The surface this binder covered lay mostly along two helical stretches of its target, a GyrI-like small molecule binding domain-containing protein from Undibacterium. It mixed small and greasy side chains with lysines, an arginine and histidines. The binder was a helical miniprotein of 63 residues.

The target sequence: MKNKKLHTNEHASSQFAPHGSISIRREDSIIYYEIAGPFNLEVIKAFARTVAALLSHWTPDTPFVTVSNWSLSMMTSPDALAAYGQVLQKGRAHFPKEVMNIWYLPEEIEGYRIMLPKWQALYEVHGYPLEIVNTSEQAQQRAAWHLEYATRNLPTPEKN

The starting binder: MNILEEPFEDTLKDLKKEGDISKQKEIVKRYKKAVDFMADDDEKEIAKRHLKYLEEYVEKNEK

Predicted complex (target, then binder):
Amino acid sequence: MKNKKLHTNEHASSQFAPHGSISIRREDSIIYYEIAGPFNLEVIKAFARTVAALLSHWTPDTPFVTVSNWSLSMMTSPDALAAYGQVLQKGRAHFPKEVMNIWYLPEEIEGYRIMLPKWQALYEVHGYPLEIVNTSEQAQQRAAWHLEYATRNLPTPEKN
Amino acid sequence: MNILEEPFEDTLKDLKKEGDISKQKEIVKRYKKAVDFMADDDEKEIAKRHLKYLEEYVEKNEK
Repeated sequence: MKNKKLHTNEHASSQFAPHGSISIRREDSIIYYEIAGPFNLEVIKAFARTVAALLSHWTPDTPFVTVSNWSLSMMTSPDALAAYGQVLQKGRAHFPKEVMNIWYLPEEIEGYRIMLPKWQALYEVHGYPLEIVNTSEQAQQRAAWHLEYATRNLPTPEKN
Repeated sequence: MNILEEPFEDTLKDLKKEGDISKQKEIVKRYKKAVDFMADDDEKEIAKRHLKYLEEYVEKNEK
């Protein structure tokens, strides 16, 4: 059961490295999420609270993209997935200018093969575009591409 | 702990610096959207009380 990945998480020596941590930063039209699984119901509630805090200081009225950098695990309990669906549902009204959600999601992450289809289906059900890339460089390239197209008033491909 | 406590204080500070009622209303609307996003739990109820305070502040300034 114990994963052998050499994970010396300096945040583990502090209160910032409990399982299921999320941080958000905004750089102009890119919202960066740093996501360290696994995900239980509490992680999803924390995610929603963090998004609420972002909304308290930002009016998302121009095109933007999100970039989520996944680490550690994708393992997600069924109740956490359901709760995330509620977050996505609320998000439709709050983030109408969101153009694309981009996931930097390394294939070696724990639970990748089991959980990825479930997450993809959840995004599809709620009508969220999702793009998955294997490197941080790809995430940056795709974010720039989608922002450039949206800024030029060209429709982006709607793809699940 | 309520994640919107610091944002509440920041919002109130912004309201105190803003003299234009229309802009004050937009500042409060931003906080309202944040509260609306929260899960329906005890923290959201606290944030709703913060929101009510901000709305009343702007309302009093309209006079």

Every structure and outcome here came from computer prediction, and none from an experiment. At the start, the binder's second helix set Phe37 among the target's Val51, Leu55, Val87, Lys90, His94 and Phe95, while its first and third helices made contacts nearby. A script chose the changes, and each mutant was compared with the best so far, which I'll call the working design.

The first change was Ala39Ile, and my guess from the prediction was that it greatly strengthened binding. In the loop after the binder's second helix, alanine had only grazed the target's Lys90. Isoleucine reached Lys45, Ala48, Val87 and Lys90, probably burying greasy surface that a methyl group left open. This became the working design.

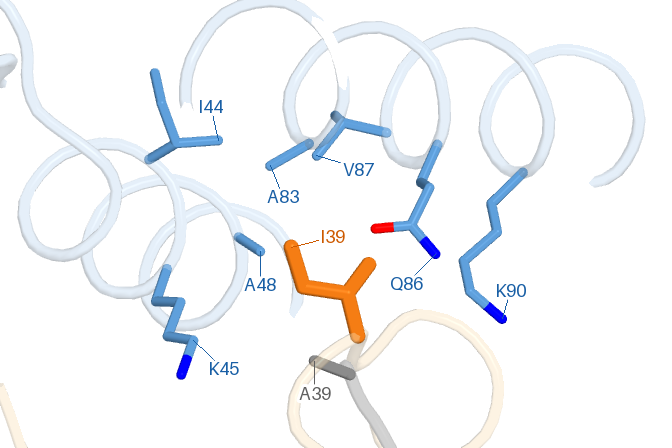
Ala39Ile near the target's Lys45, Ala48, Val87 and Lys90, with the old side chain gray, the new one orange and target residues blue. In every panel, a dashed line is a polar contact in that particular model; only those that persist from model to model count as bonds in the text.

With Ala34Asn + Ile39Val, the modelled complex seemed far more loosely bound. Binder Ala34, in the second helix, had rested against the target's Ala52 and Ser56. Asparagine might have crowded that spot, or valine fallen short of isoleucine's reach, but the mutant could not be placed reliably and I couldn't separate the two.

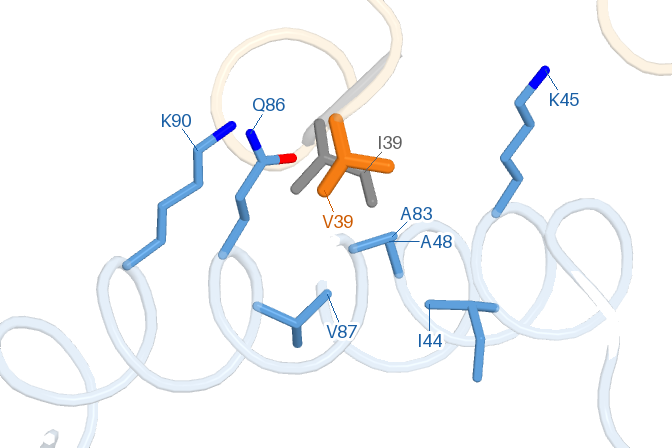
Ile39Val beside the target's Lys45, Ala48, Val87 and Lys90.

By the model's reckoning, Ile39Ser was a weaker binder than the working design. Like the original alanine, serine merely brushed the target's Lys90, giving up Lys45, Ala48 and Val87. That supported the idea that this position needed nonpolar bulk.

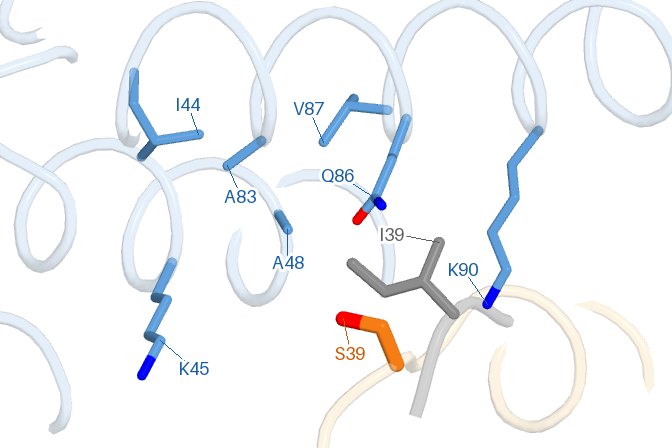
Ile39Ser with the target's Lys45, Ala48, Val87 and Lys90.

The Lys33Asn + Ala34Gly mutant showed essentially unchanged predicted binding. In the second helix, Asn33 lost the lysine's backbone hydrogen bond to the target's His94 but lay against both His94 and Leu55, while Gly34 hardly met the target. Gains and losses may have cancelled, and I39's design stayed in place.

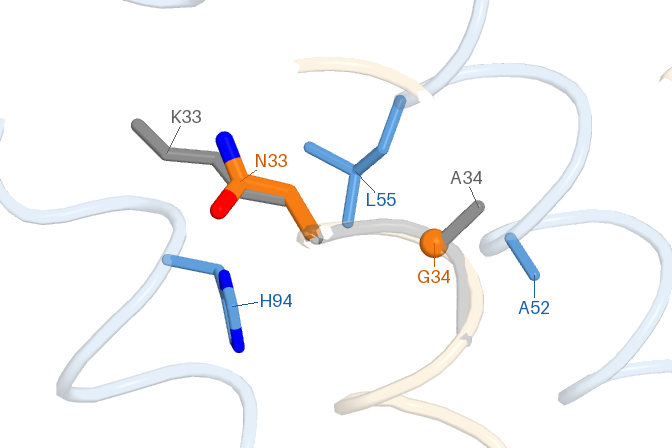
Lys33Asn + Ala34Gly near the target's Ala52, Leu55 and His94, with the old binder laid onto the new pose.

Introducing Glu43Tyr into the binder's third helix raised its predicted affinity. Glutamate had formed a salt bridge with the target's Arg49, whereas tyrosine simply lay against it, and binder Met38 gained contact with Arg49 and Ala52. A ring may have suited the arginine's flat end better than an exposed charge pair did. Tyr43 joined Ile39 in the working design.

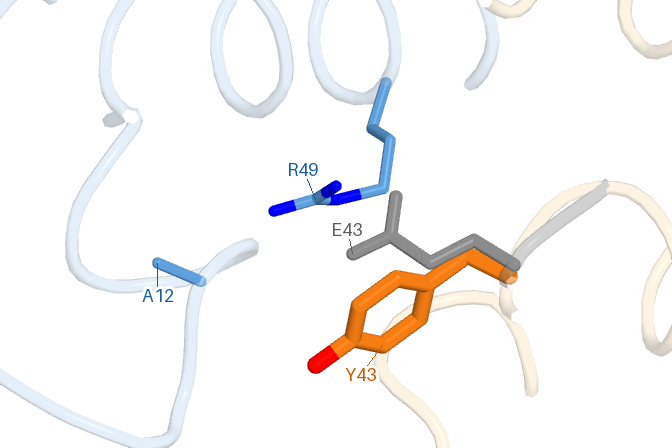
Glu43Tyr beside the target's Arg49 and Ala12.

The computed affinity of Tyr43His, set against the working design, came out about even. Histidine leaned on the target's Arg49 as tyrosine had, suggesting that a smaller ring could do the same job. Tyr43 stayed.

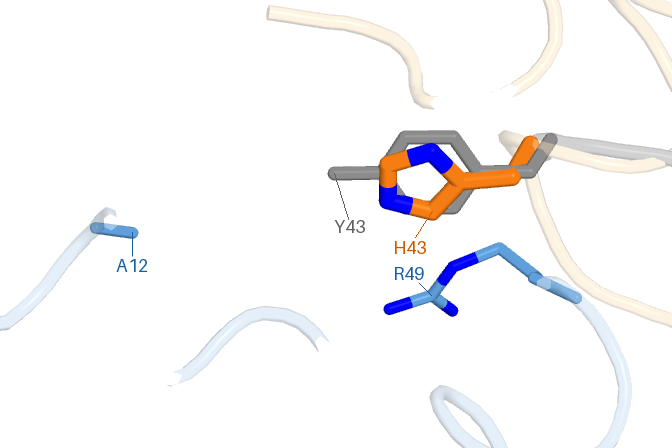
Tyr43His beside the target's Arg49 and Ala12.

Next came Arg30Ser, which I'd expect from the model to have weakened binding sharply. From the second helix, arginine had hydrogen-bonded to the backbone of the target's Ser56 and lain along Ser56 and His57. Serine bonded to the Leu55 backbone instead, but was presumably too short to replace that packing.

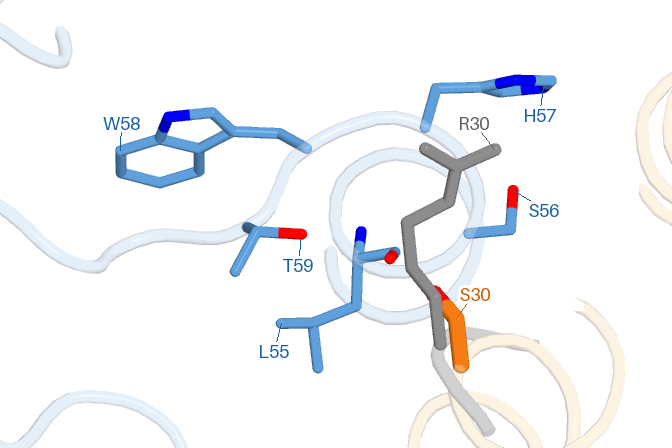
Arg30Ser near the target's Leu55, Ser56 and His57.

With Leu4Met + Tyr43His, the predicted complex seemed more tightly bound. Leu4, in the first helix, had no consistent contact in the working design, whereas flexible methionine settled onto the target's Ala52 and Ala53. His43 stayed on Arg49. Since Tyr43His alone had been neutral, methionine was the likely source of the gain. Both changes were carried forward.

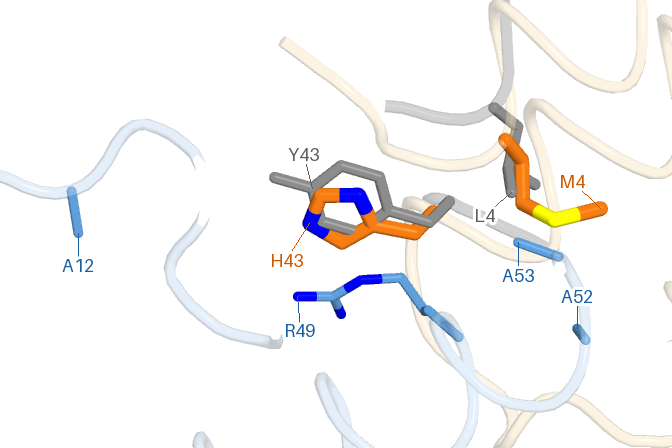
Leu4Met + Tyr43His with the target's Arg49, Ala52 and Ala53.

The model reckoned Phe37Glu a far weaker binder than the working design. The phenylalanine had nestled among the target's Ala48, Val51, Leu55, Val87, Lys90, His94 and Phe95. The mutant had no trustworthy placement, probably because burying a charge in such greasy surroundings is costly.

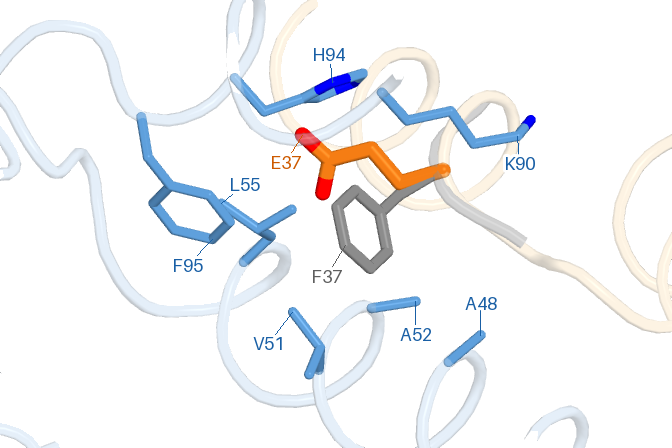
Phe37Glu among the target's Val51, Leu55, His94 and Phe95, with the mutant laid onto the earlier design's pose.

The Asp10Val mutant showed much the same predicted binding. Aspartate, in the first helix, had touched the target's His57, and valine made no lasting contact. That touch apparently mattered little, and Asp10 stayed.

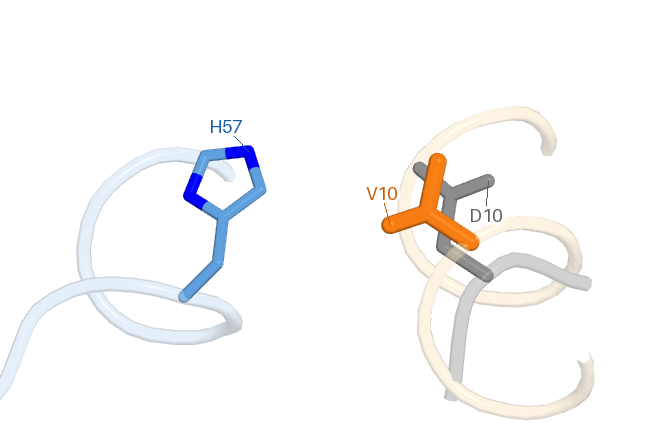
Asp10Val near the target's His57.

Putting Met38Arg into the loop after the second helix lowered the computed affinity steeply. Methionine had covered the target's Arg49 and Ala52, with a backbone hydrogen bond to Lys90. Arginine kept only the Arg49 contact and brought positive charge against positive charge, a likely cause of the drop. Binder Met4 also came off Ala52 and Ala53.

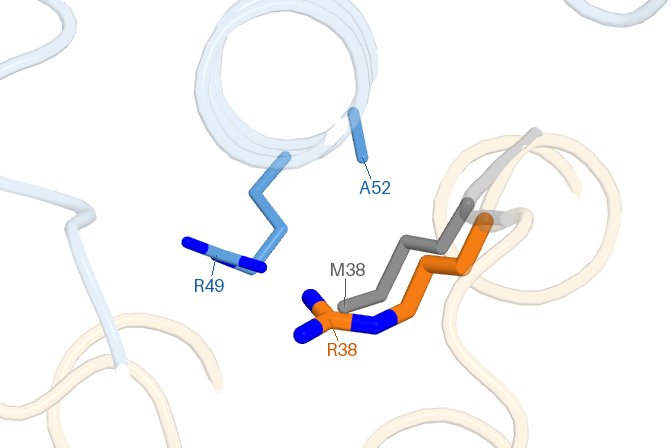
Met38Arg beside the target's Arg49 and Ala52.

For Asn2Met, the predicted affinity came out behind the working design's. Neither residue, near the binder's amino terminus, held a steady contact with the target. Neighbouring Ile3 and Met4 lost the target's Thr50 and Ala53 respectively, so the effect may have been indirect.

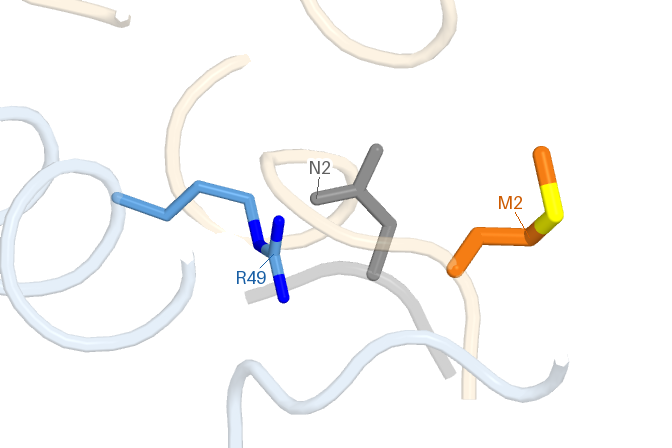
Asn2Met with the target's Arg49.

My reading of the prediction for Phe37Met was that it left binding about unchanged. Methionine gave up the target's Ala48 and Val87, added Gly91, and kept Val51, Leu55, Lys90, His94 and Phe95. Taken with the glutamate result, this suggested that the pocket needed greasy bulk, aromatic or not. Phe37 stayed.

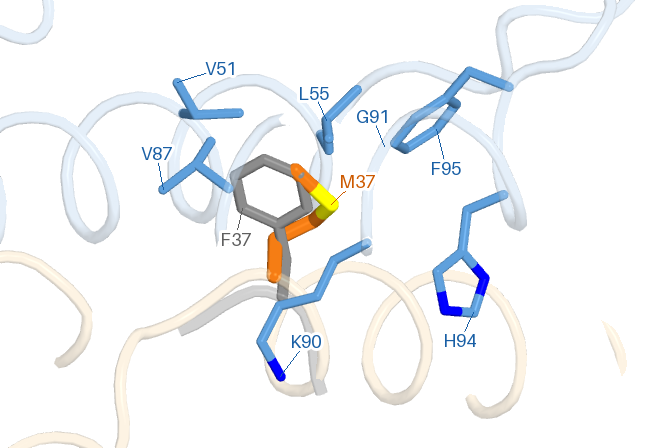
Phe37Met among the target's Val51, Leu55, Gly91, His94 and Phe95.

With Asn2Thr + Ala34Gly, the modelled complex seemed more loosely bound. Threonine, like asparagine, had no steady partner. Alanine had sat against the target's Ala52, Leu55 and Ser56, while glycine only skimmed the first two. Either change could have contributed.

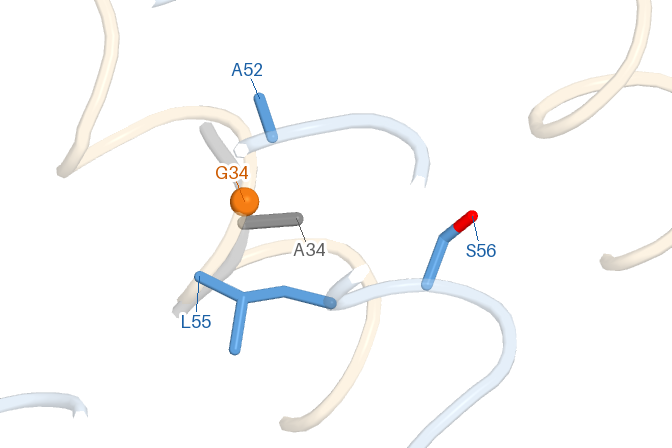
Ala34Gly near the target's Ala52, Leu55 and Ser56.

As the model had it, His43Asp was a weaker binder than the working design. Aspartate kept contact with the target's Arg49 and added a salt bridge, but binder Asp41 lost its own bridge to that arginine. The acids may have competed for one partner, and again a ring fared better here.

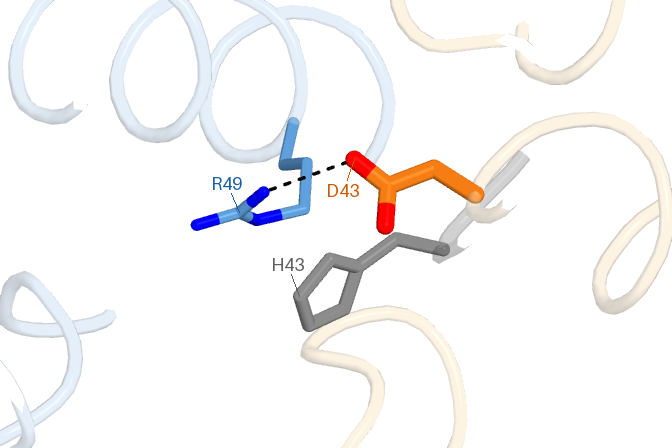
His43Asp beside the target's Arg49.

Ala34Gly on its own showed greatly reduced predicted binding. Removing the methyl group undid the snug fit against the target's Ala52, Leu55 and Ser56, and glycine also tends to loosen helices. Yet the same change had cost less alongside Asn2Thr, and nothing evident alongside Lys33Asn in an earlier design. Its cost apparently depended on context, perhaps because Asn33 supplied its own contact with Leu55.

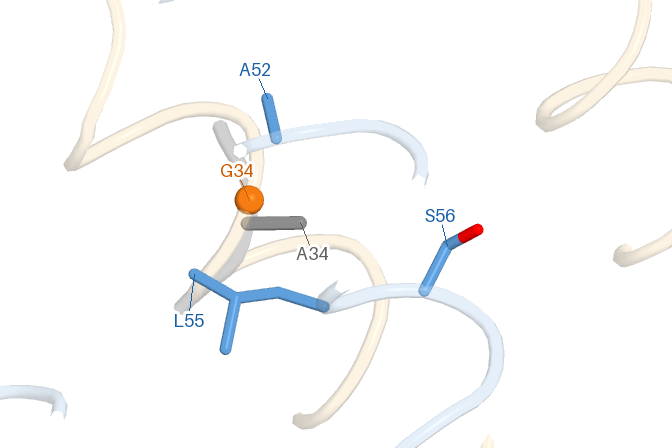
Ala34Gly with the target's Ala52, Leu55 and Ser56.

Introducing Ile3Pro, just before the first helix, lowered the predicted affinity. Isoleucine had spread across the target's Arg49, Thr50 and Ala53. Proline kept Arg49 and touched His11 but left the other two, probably because its compact, rigid ring could not cover the same patch.

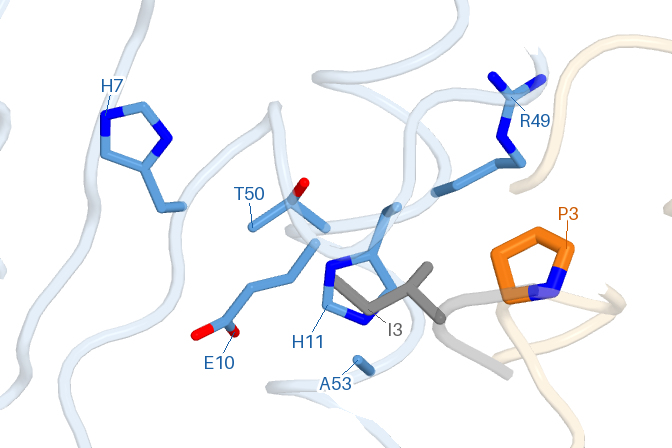
Ile3Pro near the target's His11, Arg49, Thr50 and Ala53.

The best design overall therefore carried Leu4Met + Ala39Ile + Glu43His. It was predicted to bind far better than the start, with a confidently modelled interface.

Its sequence: MNIMEEPFEDTLKDLKKEGDISKQKEIVKRYKKAVDFMIDDDHKEIAKRHLKYLEEYVEKNEK

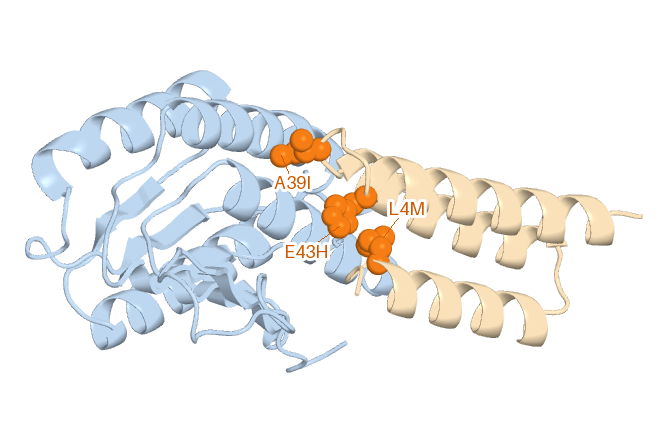
The final complex, with the target pale blue, the binder pale orange and the side chains that differ from the start as orange spheres.

So what did this target want? Above all, the predictions favored nonpolar packing. Binder position 37 needed a large greasy side chain, phenylalanine or methionine, against the target's Val51, Leu55 and Phe95, and position 39 did best with isoleucine reaching Ala48 and Val87. Ile3, Met4 and Met38 covered the stretch from the target's Arg49 to Ala53, and alanine was the safest choice at position 34.

Among the polar contacts, the predictions favored the long Arg30 reaching the target's Ser56, and a tyrosine or histidine ring at position 43 against Arg49, while position 10 tolerated a swap. They argued against an acid at 37 or 43, a positive charge at 38, small residues at 30 or 39, proline at 3 and usually glycine at 34. They also favored leaving Asn2 alone, although it had no steady contact with the target.